# Reshaping a minibinder against an Aeromonas TetR family regulator

The target is the Aeromonas TetR family transcriptional regulator C-terminal domain-containing protein.

Target sequence: MTEAIHWAGAQASEQLQRCLQADAWQGLGLFVSHWRERLTQSHFCAGCPIVAAAIEAQHEEDGEPIKEAVAQVFGHWQQLIADHLMAQGQADASARACALGIIASIEGAIVLCRAHQSSEPLDAVLACLPRLMGTAE

Starting binder sequence: SNFDKEKYKELIKFFKDFFKENGIDDPADLAALEKMEKSKDPFLMEYAEDFLELIDDMDFKEIRFFFRILFA

In silico complex, binder last:
């Protein structure tokens, strides 16, 4: 089970990394746009397998290795985004907090897109990305 | 591509056969399989061959879990 989680996580990490390297200022927007395309092409059936794994872990007799793998994948995505924000001049603590908020916003928007059968939640994330990336609190 | 579409059809057939051979009649799993057959998720189509390769090393519980994280 954990090998499949890490494999699926690695594919998303590679796509995220390509987007971030392609454009220093709009790379996250490219990544969000790829999810928007995936959802529309799948008639809003697509979902994040890592979130699905986190949910399914609660139904597994030995779910702790699954939860650990999920946490490792999300942690890696957080570090990739945080590294990107730090390269733009953000402090380490702010970059890590913003990265976590960005991941939560994208994952939440995917759930909302599926529930509403609409891309509007991801469009909202795209519109809010500059604030999500640049609001240090 | 035509190759991705053929591998996706192969993946769908694998799960149909898996459900049939193992007597899986959970309504949620059957509904997800029907939905998956009609879905055109670009990620699943692009990586269908890789998913089939991963499944070769999986046992029964792993295959059911893998189905649910990808298709439910």
């Amino acid at each position: 089970m954990t090998e499949a989680i890490h494999w699926a996580g690695a594919q998303a990490s590679e796509q995220l990394q390509r987007c971030l390297q392609a454009d220093a200022w709009q790379g996250l927007g490219l990544f969000v746009s790829h999810w928007r395309e995936r959802l529309t092409q799948s008639h809003f059936c697509a979902g994040c397998p890592i979130v699905a794994a986190a949910i399914e872990a609660q139904h597994e007799e030995d779910g702790e290795p699954i939860k650990e793998a999920v946490a490792q994948v999300f942690g890696h995505w957080q570090q990739l985004i945080a590294d990107h924000l730090m390269a733009q001049g953000q402090a380490d603590a702010s970059a890590r907090a913003c990265a976590l908020g960005i991941i939560a916003s994208i994952e939440g928007a995917i759930v909302l897109c599926r529930a509403h059968q609409s891309s509007e939640p991801l469009d909202a994330v795209l519109a809010c990305l500059p604030r999500l990336m640049g609001t240090a609190e | 591509s035509n190759f991705d579409k053929e591998k996706y059809k192969e993946l769908i057939k694998f799960f149909k056969d898996f459900f049939k051979e193992n007597g899986i009649d959970d309504p949620a799993d059957l509904a997800a399989l029907e939905k998956m057959e009609k879905s055109k998720d670009p990620f699943l189509m692009e990586y269908a061959e890789d998913f089939l390769e991963l499944i070769d090393d999986m046992d029964f519980k792993e295959i059911r879990f893998f189905f649910r994280i990808l298709f439910a």

All structures and changes in binding described here come from computation, not measurement.

## Helix 4 and the contacts with target Met1 and Arg38

In the p.Met58Asn/p.Glu62Lys variant, the interaction with the target is predicted to weaken. Binder Met58, in a loop, grazes target Ala4, whereas Asn makes no lasting contact. On helix 4, Glu62 hydrogen-bonds to the backbone of target Met1, which Lys only brushes. Either loss could matter, and the starting binder remains the working design.

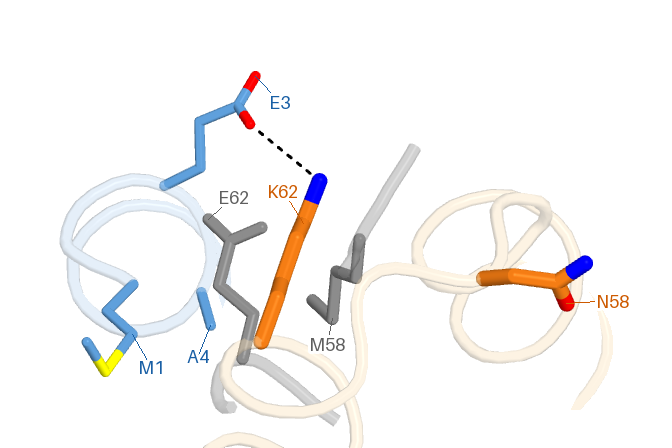
The p.Met58Asn/p.Glu62Lys swaps near target Met1, Glu3 and Ala4, with old side chains in gray, new ones in orange and target residues in blue. In every panel, a dashed line is a polar contact in that particular model; the description keeps to bonds found in a majority of the models.

For p.Phe43Glu/p.Arg68Glu, predicted affinity falls far below that of the working design. Binder Phe43 on helix 3 lies against target Gln11 and Arg38, and Arg68 on helix 4 forms a salt bridge with target Glu56. The variant has no reliable modelled placement. Removing an aromatic surface and putting an acid opposite Glu56 are both plausible causes, and the pair is dropped.

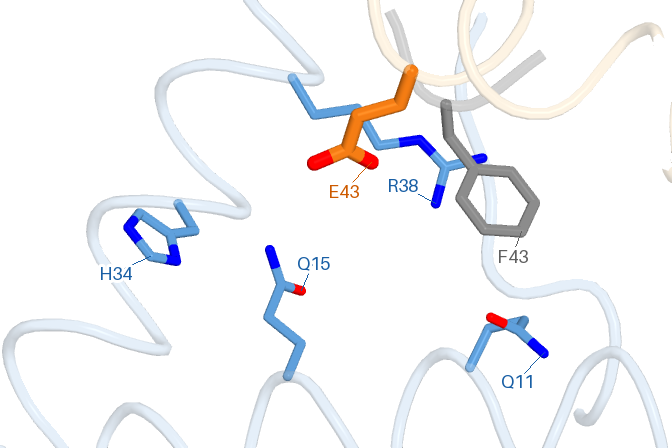
The p.Phe43Glu swap overlaid on the earlier design's pose, with target Gln11, Gln15, His34 and Arg38.

## Helix 3 beside target Trp7 and Gln11

With p.Tyr47His/p.Ala72Asp, the binder likely ranks alongside the working design. Binder Tyr47 rests on target Trp7 and Gln11 and hydrogen-bonds to the latter, while the shorter His keeps only Trp7. At the binder's C-terminus, Asp72 preserves the backbone hydrogen bond to target Arg114 but brings negative charge near target Glu56. These apparent costs do not show in the outcome, and neither swap is kept.

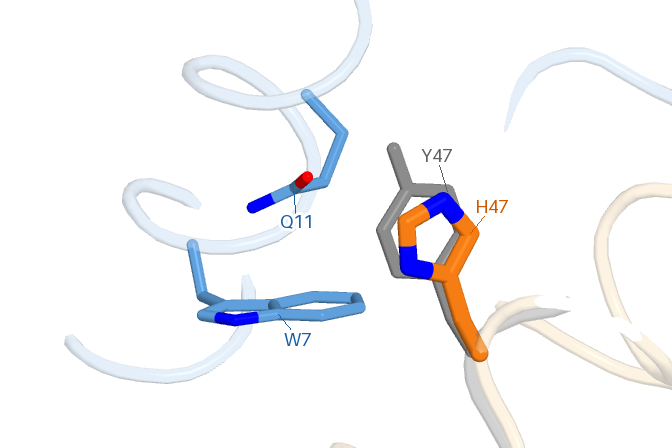
The p.Tyr47His swap beside target Trp7 and Gln11.

The next swap, p.Tyr47Arg, likely makes the binder tighter. Arg keeps the packing and hydrogen bond with target Gln11, as suits a long side chain with a polar tip, though it leaves Trp7 and nears the like-charged target Arg18. Elsewhere, binder Phe43, Phe66 and Leu70 gain contact with target Gln15, Trp7 and Pro49 respectively, while binder Asp41 leaves target Ser42 and Asp50 leaves Trp7. The benefit may come from this wider resettling. Arg47 joins the working design.

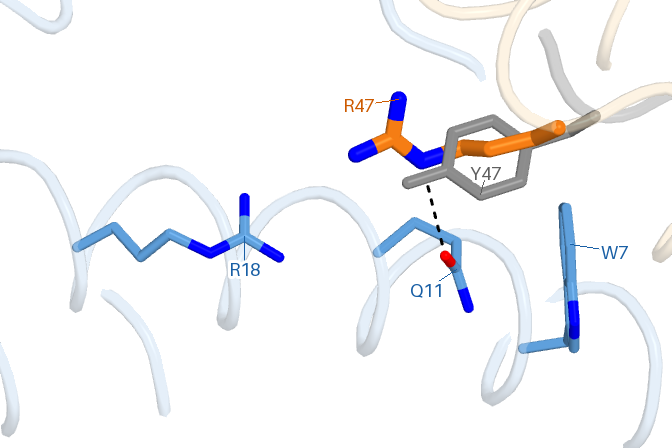
The p.Tyr47Arg swap with target Trp7, Gln11 and Arg18.

## Helix 2 at the target's Cys45 loop

In the p.Ser39Trp variant, the modelled interaction is about as strong as before. Binder Ser39 touches target Ser42, and the large indole extends that contact to His43 and Cys45. Binder Asp50 regains target Trp7, but Asp41 stops packing against target Arg38. More contact brings no clear advantage here, so Ser stays.

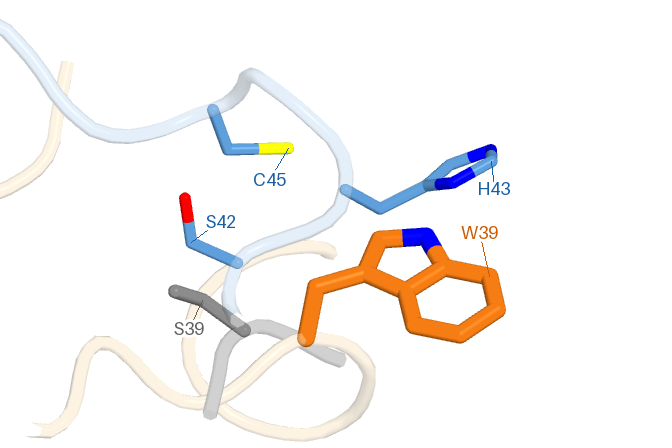
The p.Ser39Trp swap beside target Ser42, His43 and Cys45.

For p.Lys35Ala, predicted affinity improves over the working design. Both Lys and Ala at this helix 2 position pack against target Cys45, so a methyl group suffices for the contact. In the starting model Lys35 lies near target Arg114, and removing its charge may ease repulsion, though no change in contacts confirms this. Ala35 is carried forward.

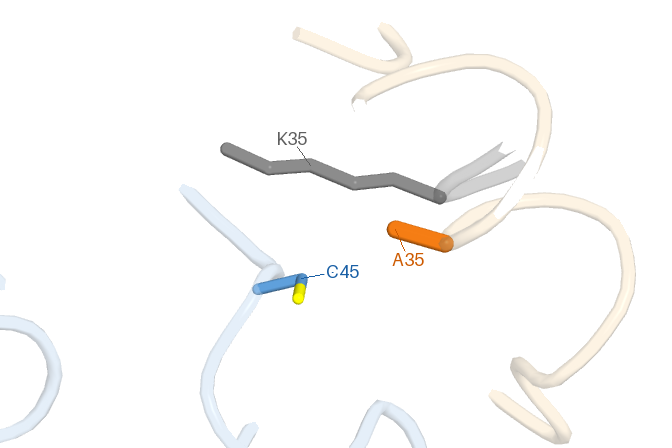
The p.Lys35Ala swap next to target Cys45.

## Helices 3 and 4 along the target's first helix

With p.Leu44Phe/p.Phe65Tyr, the binder likely ranks below the working design. Binder position 44 only skims target Arg38 with either side chain. On helix 4, Phe65 nestles among target Met1, Ile5, Ala53, Glu56 and Ile66. Tyr picks up Ala4 but loses Ala53 and Ile66. Binder Ile69 gains target Ile5, yet the salt bridges from binder Lys61 to target Glu60 and from Arg68 to Glu56 disappear. A hydroxyl may fit poorly in this largely nonpolar site, although the round does not isolate it. Both swaps are discarded.

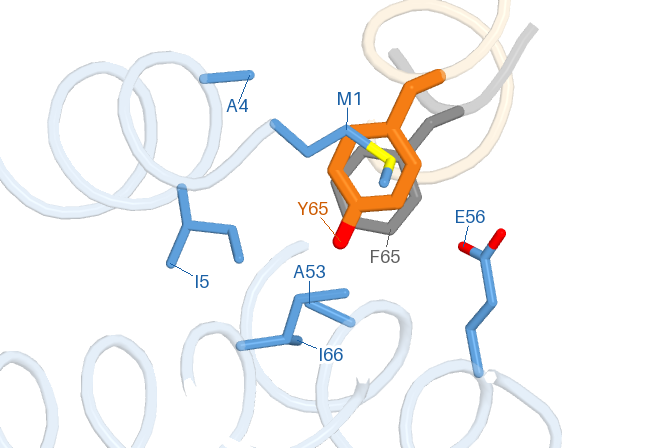
The p.Phe65Tyr swap among target Met1, Ala4, Ile5, Ala53, Glu56 and Ile66.

The pair p.Leu54Met/p.Phe66Leu likely yields a tighter binder. On helix 3, Met54 keeps the contact Leu had with target Trp7 and also reaches Glu3. On helix 4, Leu66 settles against target Ala4, which Phe only grazes, and binder Met58 now packs there too. Flexible aliphatic side chains may follow this stretch of target helix more closely. The swaps share the credit and both enter the working design.

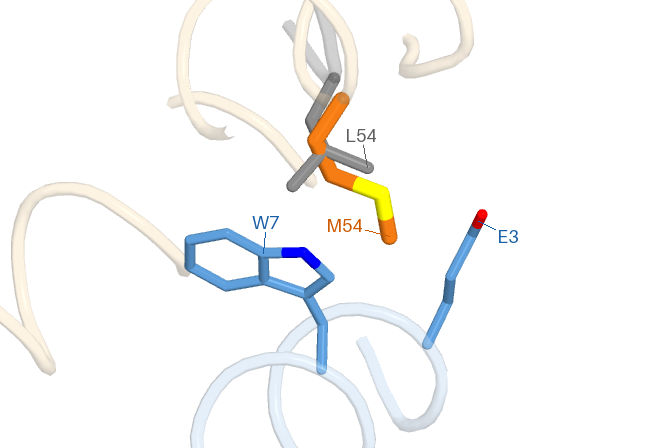
The p.Leu54Met swap beside target Glu3 and Trp7.

In the p.Ala35Lys/p.Leu44Tyr/p.Phe51Ile variant, the interaction is predicted to strengthen. The restored binder Lys35 still touches target Cys45 and sits near the like-charged Arg114. Tyr44 turns a glancing contact with target Arg38 into a hydrogen bond, and Ile51 takes over from Phe against target Trp7. Binder Arg47 and Leu70 also meet Trp7, and Ser39 reaches Cys45. Meanwhile, binder Lys38 and Lys40 lose backbone hydrogen bonds with target His43 and Gln41, and binder Pro42 leaves target Glu37.

Since Ala35 was favored on its own earlier, the helix 3 swaps may be outweighing a cost from Lys, but that is untested. All three are kept.

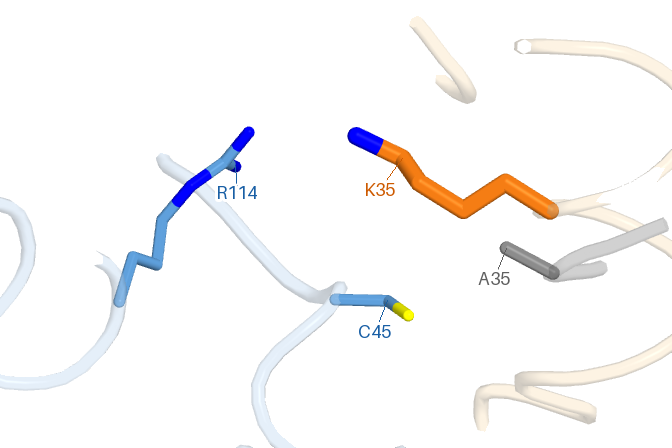
The p.Ala35Lys swap with target Cys45 and Arg114.

For p.Lys61Tyr/p.Ile69Trp, predicted affinity drops far below that of the working design. Binder Lys61 lies against target Met1 and pairs with Glu60, while Ile69 fits against target Ala4, Pro49, Ala52 and Ala53. The variant cannot be placed on the target with confidence. Trp may be too bulky for that close-fitting surface, though the swap at 61 could contribute. Neither is adopted.

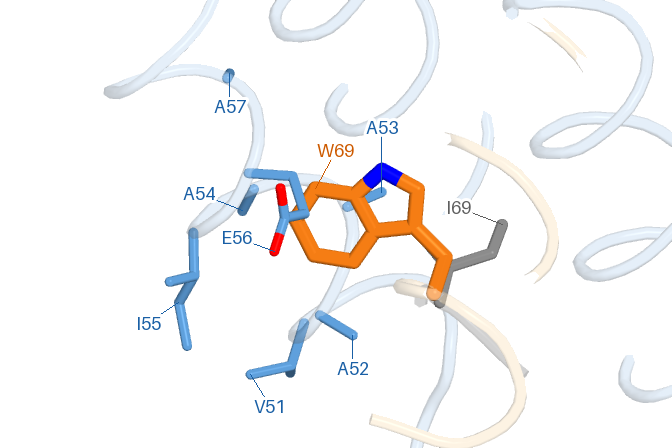
The p.Ile69Trp swap overlaid on the earlier design's pose, beside target residues Val51 through Ala57.

## Helices 1 and 2 and the edge of the interface

With p.Lys9Asp/p.Ser39Ala, the binder likely ranks above the working design. Binder position 9, on helix 1, has no persistent target contact as either Lys or Asp. Ala39 keeps target Cys45 but gives up Ser42, and the salt bridge between binder Lys61 and target Glu60 is lost. The contacts do not explain the gain, which might reflect overall charge or the preference of Ala for helices. Both swaps are carried forward.

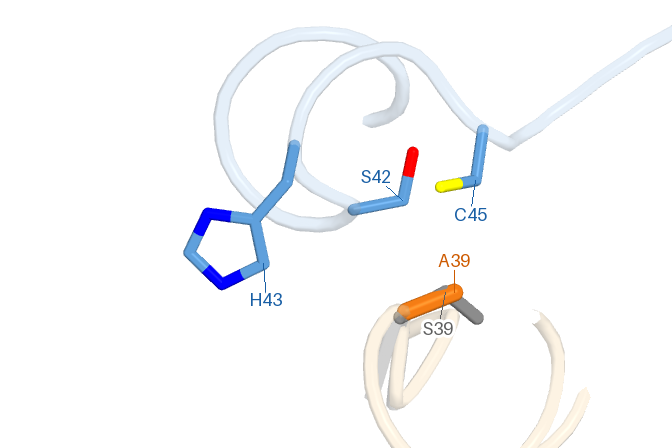
The p.Ser39Ala swap near target Ser42, His43 and Cys45.

## Helix 4 between target Met1 and Glu56

On its own, p.Glu62Lys likely makes the binder far looser. Binder Glu62 now sits near target Glu3, so reversing its charge looks attractive, yet the variant has no dependable modelled position. The contacts offer no clear reason. This swap was also part of the unfavorable first round, and Glu62 stays.

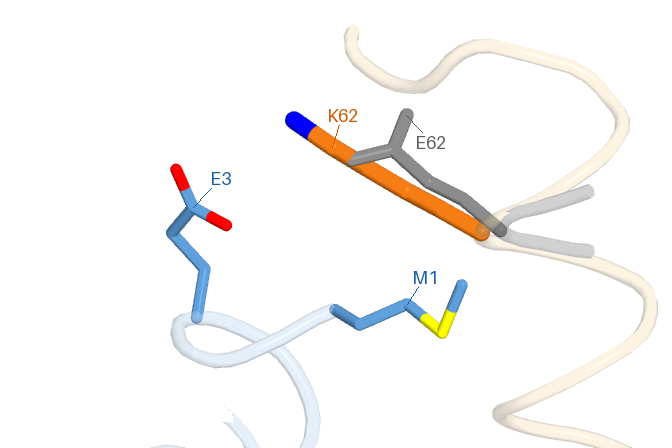
The p.Glu62Lys swap near target Met1 and Glu3.

In the p.Phe43Ile/p.Lys61Gln/p.Phe65Met variant, the modelled interaction is weakened. Binder Ile43 preserves the contacts with target Gln11 and Arg38, but Gln61 lets go of target Met1. Met65 holds target Met1 and Ile66 and adds Glu60, while losing Ala4, Ile5, Ala53 and Glu56. Binder Leu66 and Ile69 also leave Ala4. New contacts from binder Tyr44 and Asp50 to target Trp7, and from Met54 to Ala4, apparently do not compensate. The missing ring at 65 is a plausible but unisolated cause, and the working design is unchanged.

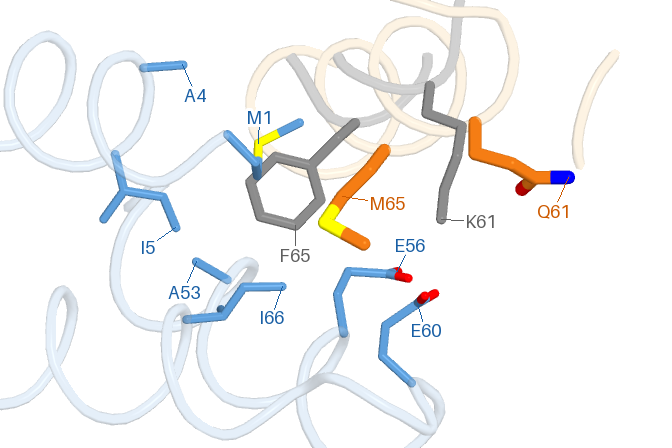
The p.Lys61Gln/p.Phe65Met swaps with target Met1, Ala4, Ile5, Ala53, Glu56, Glu60 and Ile66.

For p.Phe65Thr, predicted affinity is greatly diminished. Binder Phe65 spans target Met1, Ala4, Ile5, Ala53, Glu56 and Ile66, whereas the small, polar Thr reaches only Met1. Binder Glu62 moves away from target Glu3 and recovers its hydrogen bond to the Met1 backbone, but this seems a poor trade for so much nonpolar packing. Phe is retained.

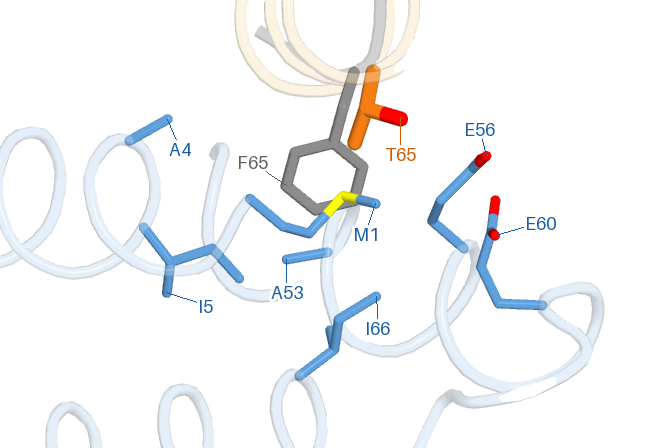
The p.Phe65Thr swap with target Met1, Ala4, Ile5, Ala53, Glu56, Glu60 and Ile66.

With p.Phe65Leu, the binder likely ranks below the working design, though by less than with Thr. Leu touches target Met1, Glu56 and Glu60 but misses Ala4, Ile5, Ala53 and Ile66. Binder Lys61 and Leu66 also lose their contacts, while Asp41, Asp50 and Met54 gain packing elsewhere. Hydrophobicity alone appears insufficient, and the site seems to need the reach and flat shape of a phenyl ring. The swap is set aside.

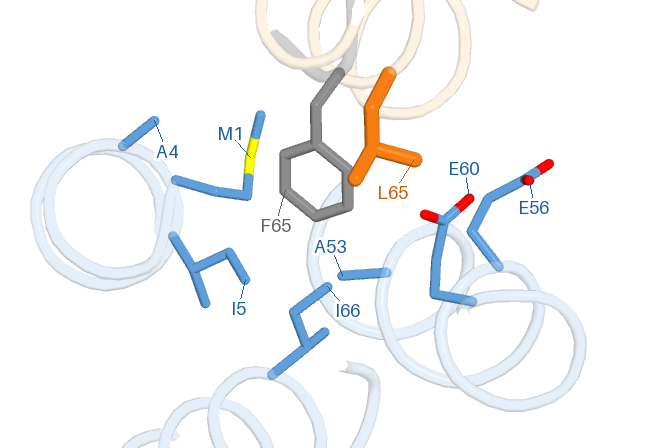
The p.Phe65Leu swap with target Met1, Ala4, Ile5, Ala53, Glu56, Glu60 and Ile66.

The swap p.Arg68Lys likely leaves the binder neither tighter nor looser. Like Arg, binder Lys68 packs against target Glu56 and forms a salt bridge with it, which suggests that either long, positive side chain serves. Arg68 remains.

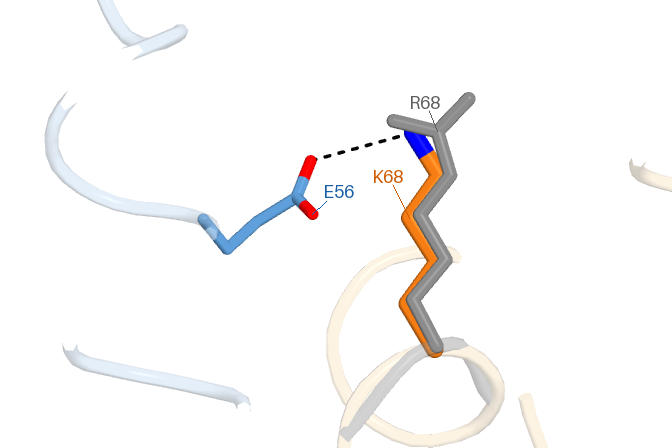
The p.Arg68Lys swap beside target Glu56.

## The interface as a whole

The best design carries p.Lys9Asp/p.Ser39Ala/p.Leu44Tyr/p.Tyr47Arg/p.Phe51Ile/p.Leu54Met/p.Phe66Leu, with position 35 back at its original Lys. It is predicted to bind far better than the starting binder, through a confidently modelled interface.

Final binder sequence: SNFDKEKYDELIKFFKDFFKENGIDDPADLAALEKMEKAKDPFYMERAEDILEMIDDMDFKEIRFLFRILFA

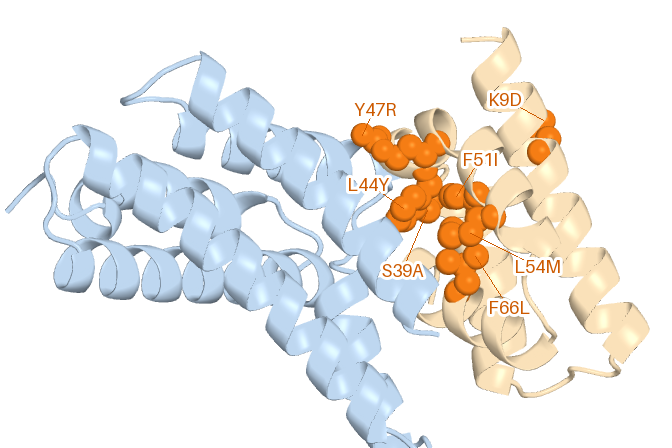
The final complex, with the target in pale blue, the binder in pale orange and side chains that differ from the start as orange spheres.

The predictions favor a binder that fits helix 4 closely against the target's nonpolar surface. Phe65 is the clearest requirement, as every variant replacing it loses target Ala53 and is predicted to bind less well. Beside it, the favored design has aliphatic Leu66 and Ile69 on target Ala4, Glu at 62, and Arg at 68 opposite target Glu56, where Lys does about as well.

Along the rest of the interface, the models favor binder Ile51, Met54 and Leu70 around target Trp7, and Arg47 hydrogen-bonding to target Gln11. Binder Asp41, Pro42 and Phe43 meet target Arg38 with a mix of negative charge and nonpolar packing. Tyr44 arrives in a favorable combination, but its hydrogen bond is not evident in the final model. At target Cys45, small side chains at binder positions 35 and 39 appear sufficient.

The predictions argue most directly against Thr or Leu at binder position 65 and Lys at 62. Glu at 43 or 68, Tyr at 61 and Trp at 69 also deserve caution, although each was tried only as part of a pair.